The starting design was a nanobody directed at bacterial ribosome-binding factor A, and it sat with all three CDRs against a helix near the target's N terminus and the loops beside it.

Target sequence: MSIRTQRIGKEIQRIISDLLLKGELHDPRFAGMISFTKVDVAPDIRSAKVFYSCLGDEMELAATAEAIESARGFIQSEVAAQLVIRYSPKLSFHRDDSIAYGDKIERMLDKMVLDDD

Starting nanobody: EVQLVESGGGLVQPGGSLRLSCAASGFTFRKSVMAWFRQAPGKEREFVAESIGNLPALYGASVVGRFTMSRDDSKNTVYLQMNSLRAEDTAVYYCAADVEMLKDDSYDYWGQGTLVTVSS

The predicted pose of the binder on its target:
Amino acid sequence: MSIRTQRIGKEIQRIISDLLLKGELHDPRFAGMISFTKVDVAPDIRSAKVFYSCLGDEMELAATAEAIESARGFIQSEVAAQLVIRYSPKLSFHRDDSIAYGDKIERMLDKMVLDDD
Amino acid sequence: EVQLVESGGGLVQPGGSLRLSCAASGFTFRKSVMAWFRQAPGKEREFVAESIGNLPALYGASVVGRFTMSRDDSKNTVYLQMNSLRAEDTAVYYCAADVEMLKDDSYDYWGQGTLVTVSS
Repeated sequence: MSIRTQRIGKEIQRIISDLLLKGELHDPRFAGMISFTKVDVAPDIRSAKVFYSCLGDEMELAATAEAIESARGFIQSEVAAQLVIRYSPKLSFHRDDSIAYGDKIERMLDKMVLDDD
Repeated sequence: EVQLVESGGGLVQPGGSLRLSCAASGFTFRKSVMAWFRQAPGKEREFVAESIGNLPALYGASVVGRFTMSRDDSKNTVYLQMNSLRAEDTAVYYCAADVEMLKDDSYDYWGQGTLVTVSS
């Protein structure tokens, strides 16, 4: 992932998170337990993976996923309108286990330090 | 045809300020990637700043906090405001454009450069 695609991803993340904060994602299944955590922009900038974190049981996670898919068109329109660059990346949405990822990476780093000792 | 014309270089004392301009033509400027690079004698070309459309600018570590890149879409011009100038900022400054936006750090077009000399 290049610095340029990281900068674009950060801006997309900011735009989408702002929509959520301002209540512009009106589906009631967005009931306060979701955040958009990361955006991975493809090298050609034609597509981007939007990651979200959501806390809940299997039913709540499924409802959140459906709410996000229902809002896809609106979110893509808002990103296209606010992101003034040559390409407007097509968005796909993925649940992010980044809390678990961060904890896993921390445990891996701790293990590597202990192994080197 | 794409043209990039830098101006505003000159001699300035340490601690002084200077503003460079780069007038662009021949492409859709508003959504473009524009950059500043510099090359001091005997050194490799160094990244200074990059602007991608309306995104916040990115700066090289040696200039962050002292230099500000901006753009004026109505004049198809990018600027580099250089403050707190130091002797090590002495270089030829180049404007660059990535019109195709094909890959990071890839610039299709370059200006001829404008010399900035920082000397006491």

Residues are numbered sequentially along each chain, not by an antibody scheme. All structures and effects on binding described here were computed, and none was measured in the laboratory.

The target's helix presented R4 and R7. Nanobody E50 formed salt bridges with both and D98 with R4, while V33, I52, L55 and L58 lay against the same helix. A target loop running from L83 to Y87 was met by the nanobody's R30, K31 and N54 around V84, and by V99, E100 and M101 around R86. Each variant was built on the best design so far, called the baseline, and compared with it.

## Variant 1: L58I

L58I, in CDR2, left predicted affinity essentially unchanged. The leucine had rested against target R7, and isoleucine did the same, so the position of the branch seemed to matter little. The baseline kept leucine.

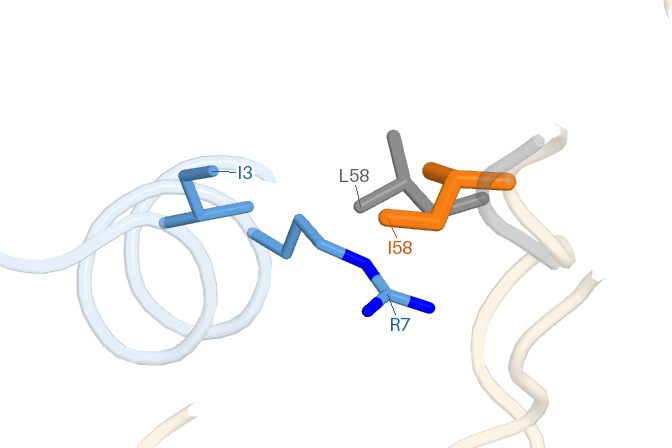
L58I beside target I3 and R7, with the old side chain in gray, the new one in orange and the target's residues in blue. Here and below, any dashes link polar atoms that lie close in one sampled model; the text goes by what most predictions agree on, which may be fewer bonds.

## Variant 2: D105V

With D105V in CDR3, predicted affinity held steady. Aspartate had only grazed target R4, and valine came no closer to a real contact. The negative charge was apparently dispensable, but a small hydrophobic group added nothing, and the mutation was not kept.

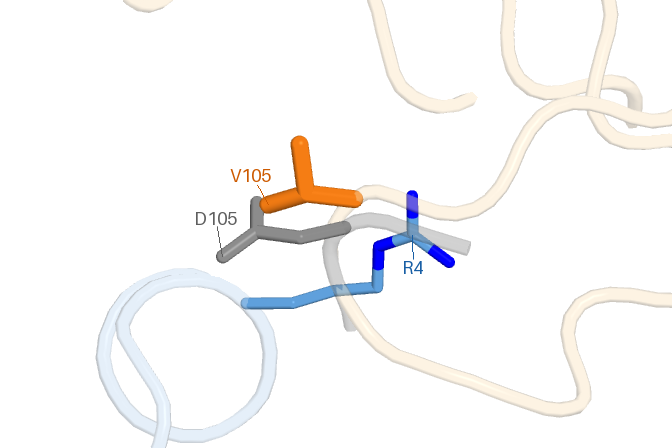
D105V shown with target R4.

## Variant 3: L58E

Predicted affinity fell with L58E. The glutamate lay against target R7, as leucine had, but formed no salt bridge in this model. An unpaired carboxylate is costly to shield from water, which may explain the drop. Leucine stayed.

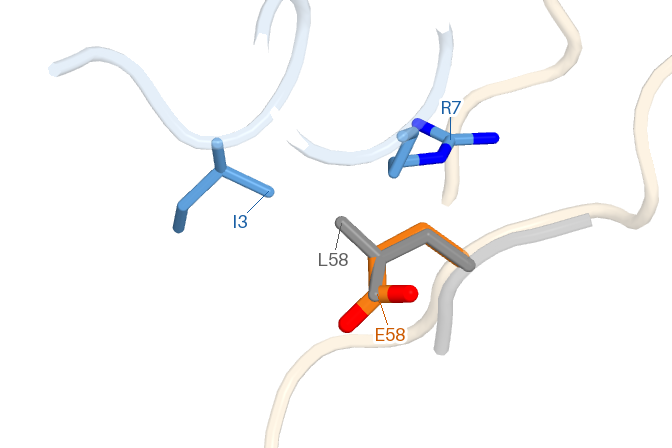
L58E shown with target I3 and R7.

## Variant 4: D104S

The CDR3 mutation D104S made no appreciable difference to predicted affinity. Aspartate had simply touched target S2, whereas serine hydrogen-bonded to it and also met R4. Elsewhere, the main-chain hydrogen bonds from nanobody N54 to target V84 and from nanobody E100 to target Y87 disappeared. Gains and losses may have cancelled, and the baseline stood.

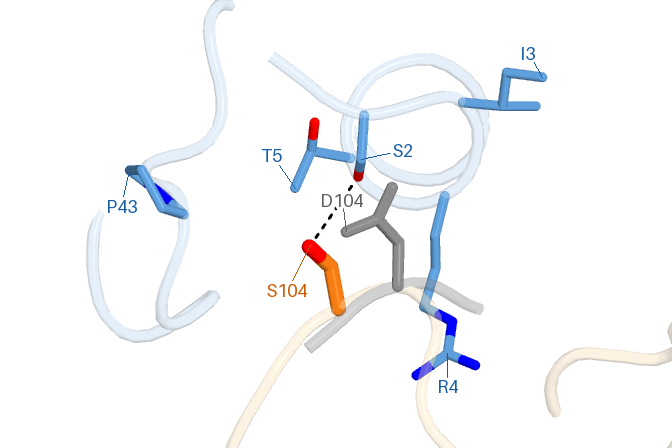
D104S among target S2, I3, R4, T5 and P43.

## Variant 5: D104E

D104E also kept predicted affinity level. The longer side chain hydrogen-bonded to target S2 and to the backbone of I3 and R4, and leaned on R4. Hydrogen bonds near a chain end may do little more than replace those to water, which would fit both substitutions here. Aspartate was retained.

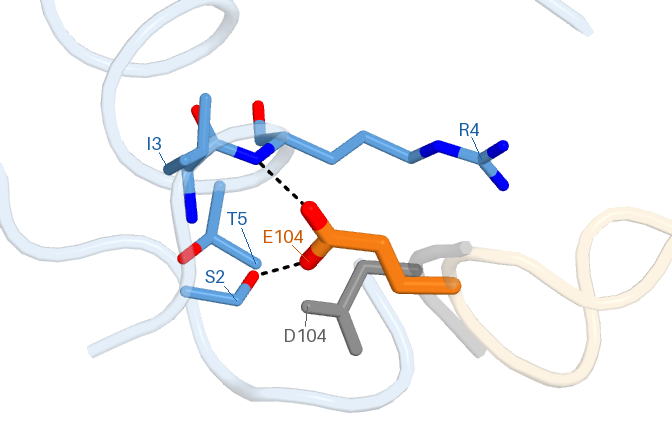
D104E among target S2, I3, R4 and T5.

## Variant 6: V33Y

V33Y, in CDR1, sent predicted affinity down sharply. Valine had sat against target R4, the arginine held by nanobody E50 and D98. The tyrosine variant could not be placed reliably on the target, so its contacts are unknown. A large ring probably had no room beside those salt bridges, and the mutation was dropped.

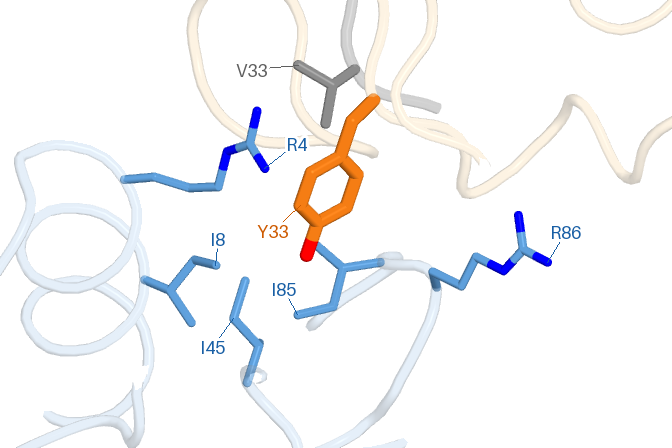
V33Y shown with target R4, I8, I45, I85 and R86.

## Variant 7: I52N

Predicted affinity fell when CDR2 carried I52N. Isoleucine had nestled against target R4, R7 and I85, while asparagine only brushed R4, I8 and I85. Nanobody E50 lost its salt bridge and main-chain hydrogen bond to R7, and L55 lost R7 as well. New contacts from nanobody L55 to target I85 and from L58 to target I3 did not make up for this. The hydrophobic isoleucine, which was kept, seems to help hold R7 among its partners.

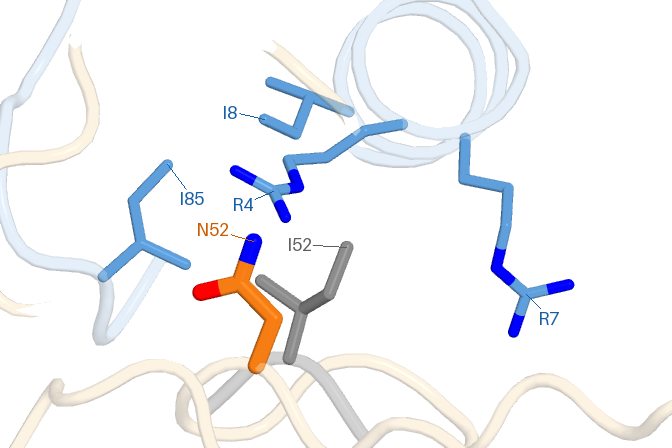
I52N among target R4, R7, I8 and I85.

## Variant 8: M101V

M101V, in CDR3, lowered predicted affinity. Methionine had stretched to target I45, R86 and Y87; valine reached none of them and merely skimmed R4. The main-chain bonds from nanobody N54 and E100 also went, but D104S had lost those without penalty. Valine's short reach is therefore the likelier cause, and methionine remained.

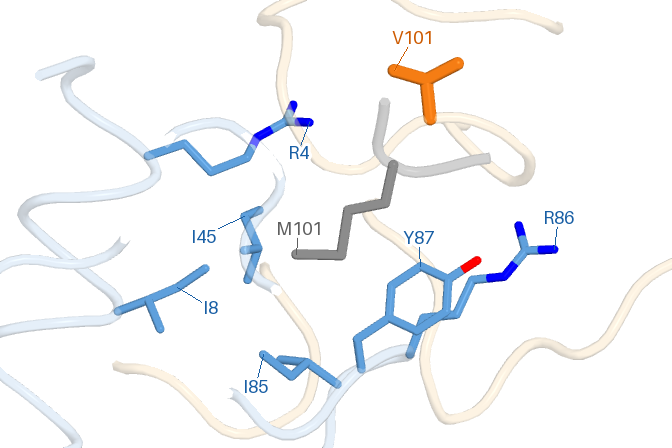
M101V shown with target R4, I8, I45, I85, R86 and Y87.

## Variant 9: D105Y

D105Y raised predicted affinity. In place of aspartate's glancing contact with target R4, tyrosine settled against target I3. Nearby, nanobody L102 gained contacts with target D44 and I45, and D104 gained a hydrogen bond to the backbone of I3, although E100 lost its bond to target Y87. Since valine had done nothing here, the benefit probably came from a side chain large enough to cover I3 and reseat this part of CDR3. This variant became the baseline.

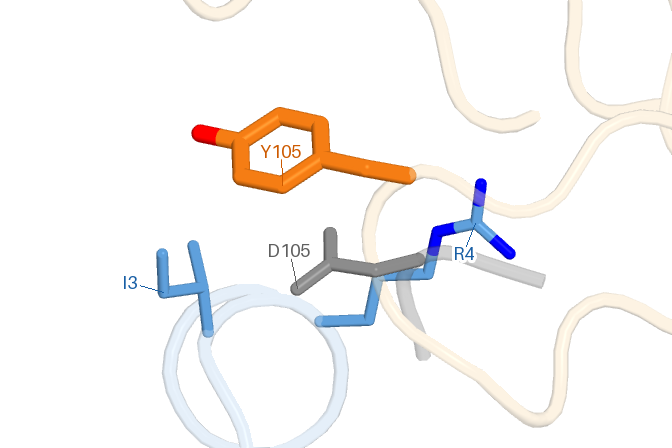
D105Y shown with target I3 and R4.

## Variant 10: V99W

Adding V99W, also in CDR3, made predicted affinity rise again. Valine had engaged target R86 only through a main-chain hydrogen bond. Tryptophan preserved that bond and laid its side chain against the arginine. An indole offers a broad, electron-rich face that suits both the aliphatic stem and the charged tip of arginine, a plausible source of the gain. The baseline now carried D105Y/V99W.

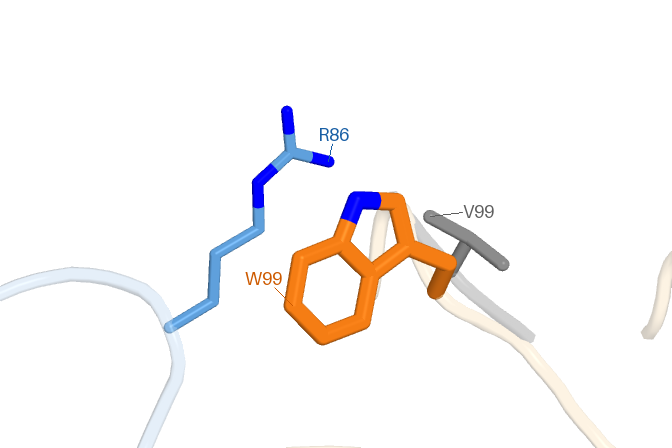
V99W beside target R86.

## Variant 11: K31R

Predicted affinity hardly moved with K31R in CDR1. Like lysine, arginine ran along target V84, I85 and R86, and it added a hydrogen bond to the backbone of I85. Either long, basic side chain seemed able to cover this loop, and the extra bond brought no evident benefit. Lysine was kept.

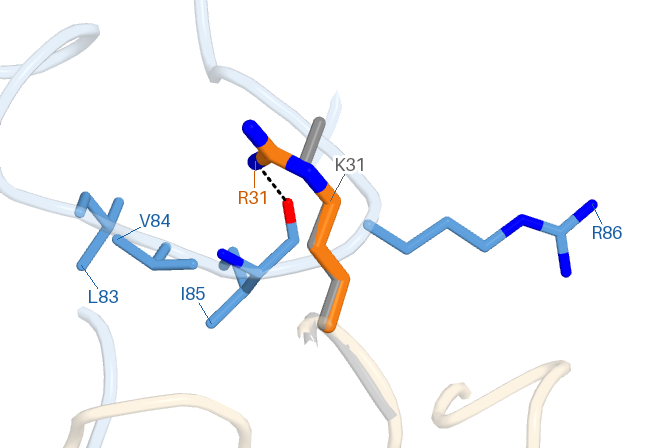
K31R alongside target L83, V84, I85 and R86.

## Variant 12: P56V

P56V, in CDR2, caused predicted affinity to fall. The main-chain hydrogen bond to target R7 survived, and the only contact lost was between nanobody M101 and target R86, so the contacts offer little explanation. Proline restricts the backbone and may have held CDR2 in a useful shape. It stayed in the baseline.

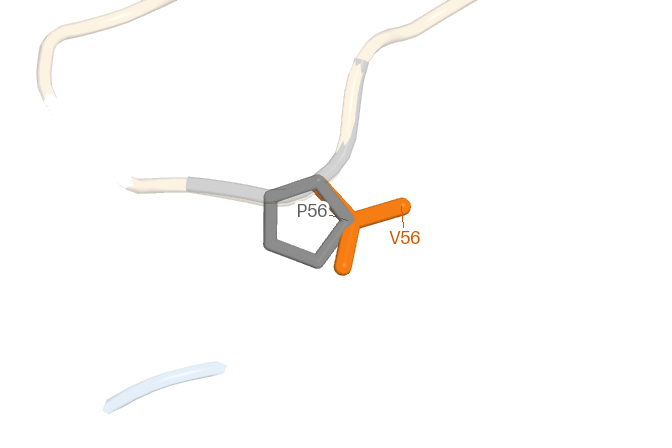
P56V, with the old binder laid onto the new pose and no target residue near enough to be drawn.

## Variant 13: L58E

Tried on the D105Y/V99W baseline, L58E left predicted affinity about where it was. This time glutamate both lay against target R7 and formed a salt bridge with it. That pairing may have repaid the cost of shielding the charge, which went unpaired in variant 3. Even so, it offered no advantage over leucine and was not adopted.

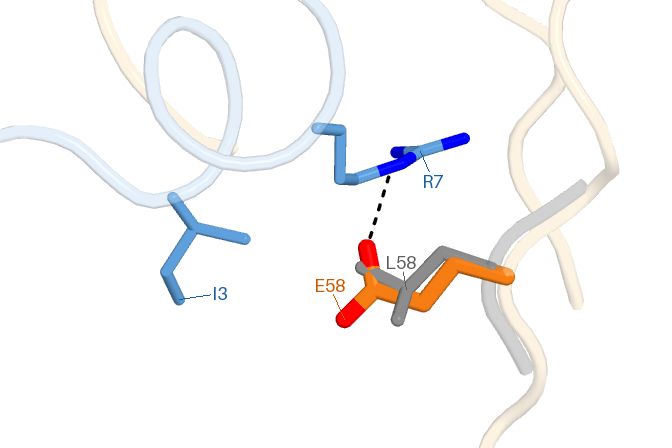
L58E beside target I3 and R7.

## Variant 14: L55D

Predicted affinity fell steeply with the CDR2 mutation L55D. Leucine had lain across target R7, I8 and E11, whereas the aspartate variant gave no trustworthy arrangement of the complex. The likely trouble was removing hydrophobic cover from I8 while bringing a negative charge near E11. Leucine was retained.

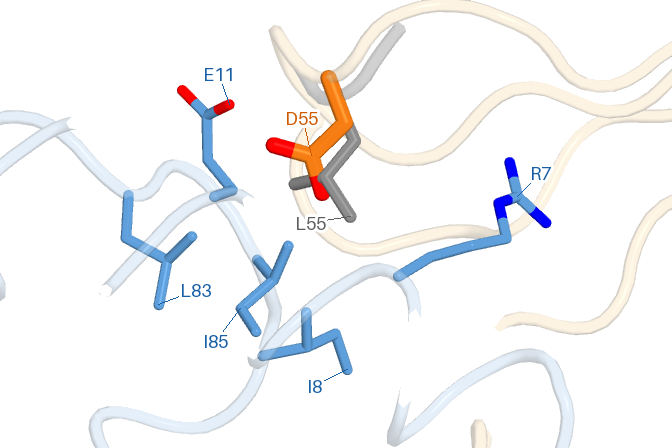
L55D with target R7, I8, E11, L83 and I85, the variant laid onto the earlier design's pose.

## Variant 15: G53I

G53I, in CDR2, brought a large fall in predicted affinity. Glycine had just skirted target V84 and I85, and isoleucine pressed directly on V84. Nanobody E100 regained its bond to target Y87, but N54 lost its main-chain pairing with V84, I52 lost contact with target R7, and E50 lost its main-chain bond to R7. The added bulk, or the loss of glycine's backbone freedom, probably disturbed how CDR2 sat. The mutation was discarded.

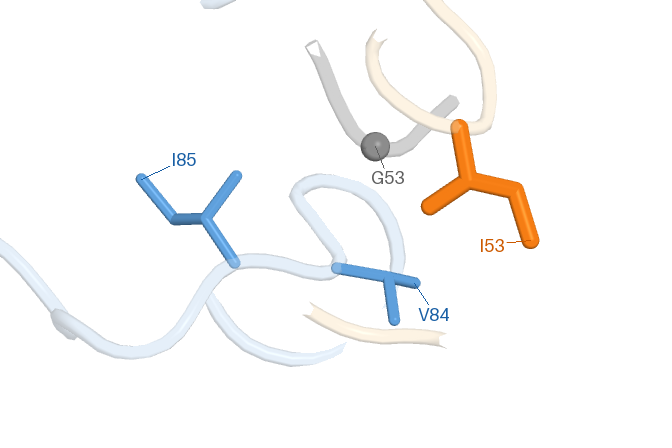
G53I beside target V84 and I85.

## Variant 16: M101F

With M101F, predicted affinity fell heavily. Phenylalanine touched the same target residues as methionine did in this baseline: I45, I85, R86 and Y87. However, neighboring L102 in the nanobody lost target I45 and Y87, and N54 lost its main-chain pairing with target V84. Taken with M101V, this suggests a site that needs both length and flexibility, where a rigid ring displaces its neighbors. Methionine was kept.

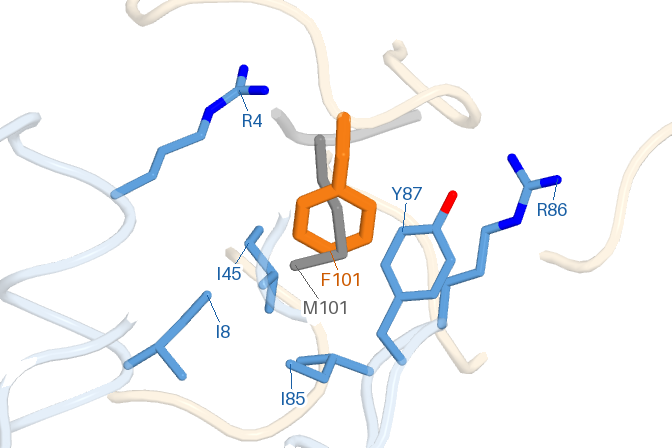
M101F with target R4, I8, I45, I85, R86 and Y87, the old binder laid onto the new pose.

## The resulting design and what the target favors

The best design overall was D105Y/V99W, with a confidently modelled interface and a predicted affinity far above that of the start.

Final nanobody: EVQLVESGGGLVQPGGSLRLSCAASGFTFRKSVMAWFRQAPGKEREFVAESIGNLPALYGASVVGRFTMSRDDSKNTVYLQMNSLRAEDTAVYYCAADWEMLKDYSYDYWGQGTLVTVSS

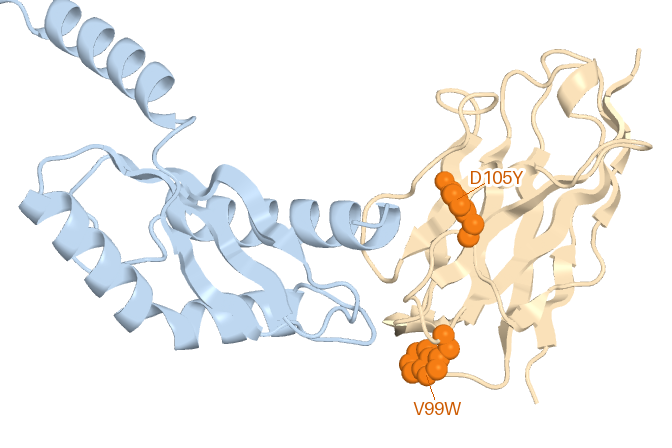
The whole final complex, with the target in pale blue, the binder in pale orange and the side chains that differ from the start as orange spheres.

The predictions favor a binder that surrounds the target's R4, R7 and R86 with both acidic and hydrophobic groups. In the nanobody, E50, D98 and E100 supplied the salt bridges, and N54 hydrogen-bonded to the target backbone at Q82 and V84, though these positions were never varied. The helix face was best served by aliphatic side chains at binder positions 52 and 55 and a small one at 33. The patch around target I45 and Y87 preferred a long, flexible methionine at 101. Both gains came from large aromatics at CDR3 positions whose side chains had been doing little: tryptophan at 99 against target R86, and tyrosine at 105 against target I3.

The predictions argue against bulk at binder positions 33 and 53, polar or charged replacements at 52 and 55, a short or rigid side chain at 101, and giving up the proline at 56. Position 58 accepted leucine or isoleucine, but tolerated glutamate only when it paired with target R7. Extra hydrogen bonds from 31 or 104 brought no predicted benefit, so the favored route was to cover more of the target's surface while leaving the shape of CDR2 intact.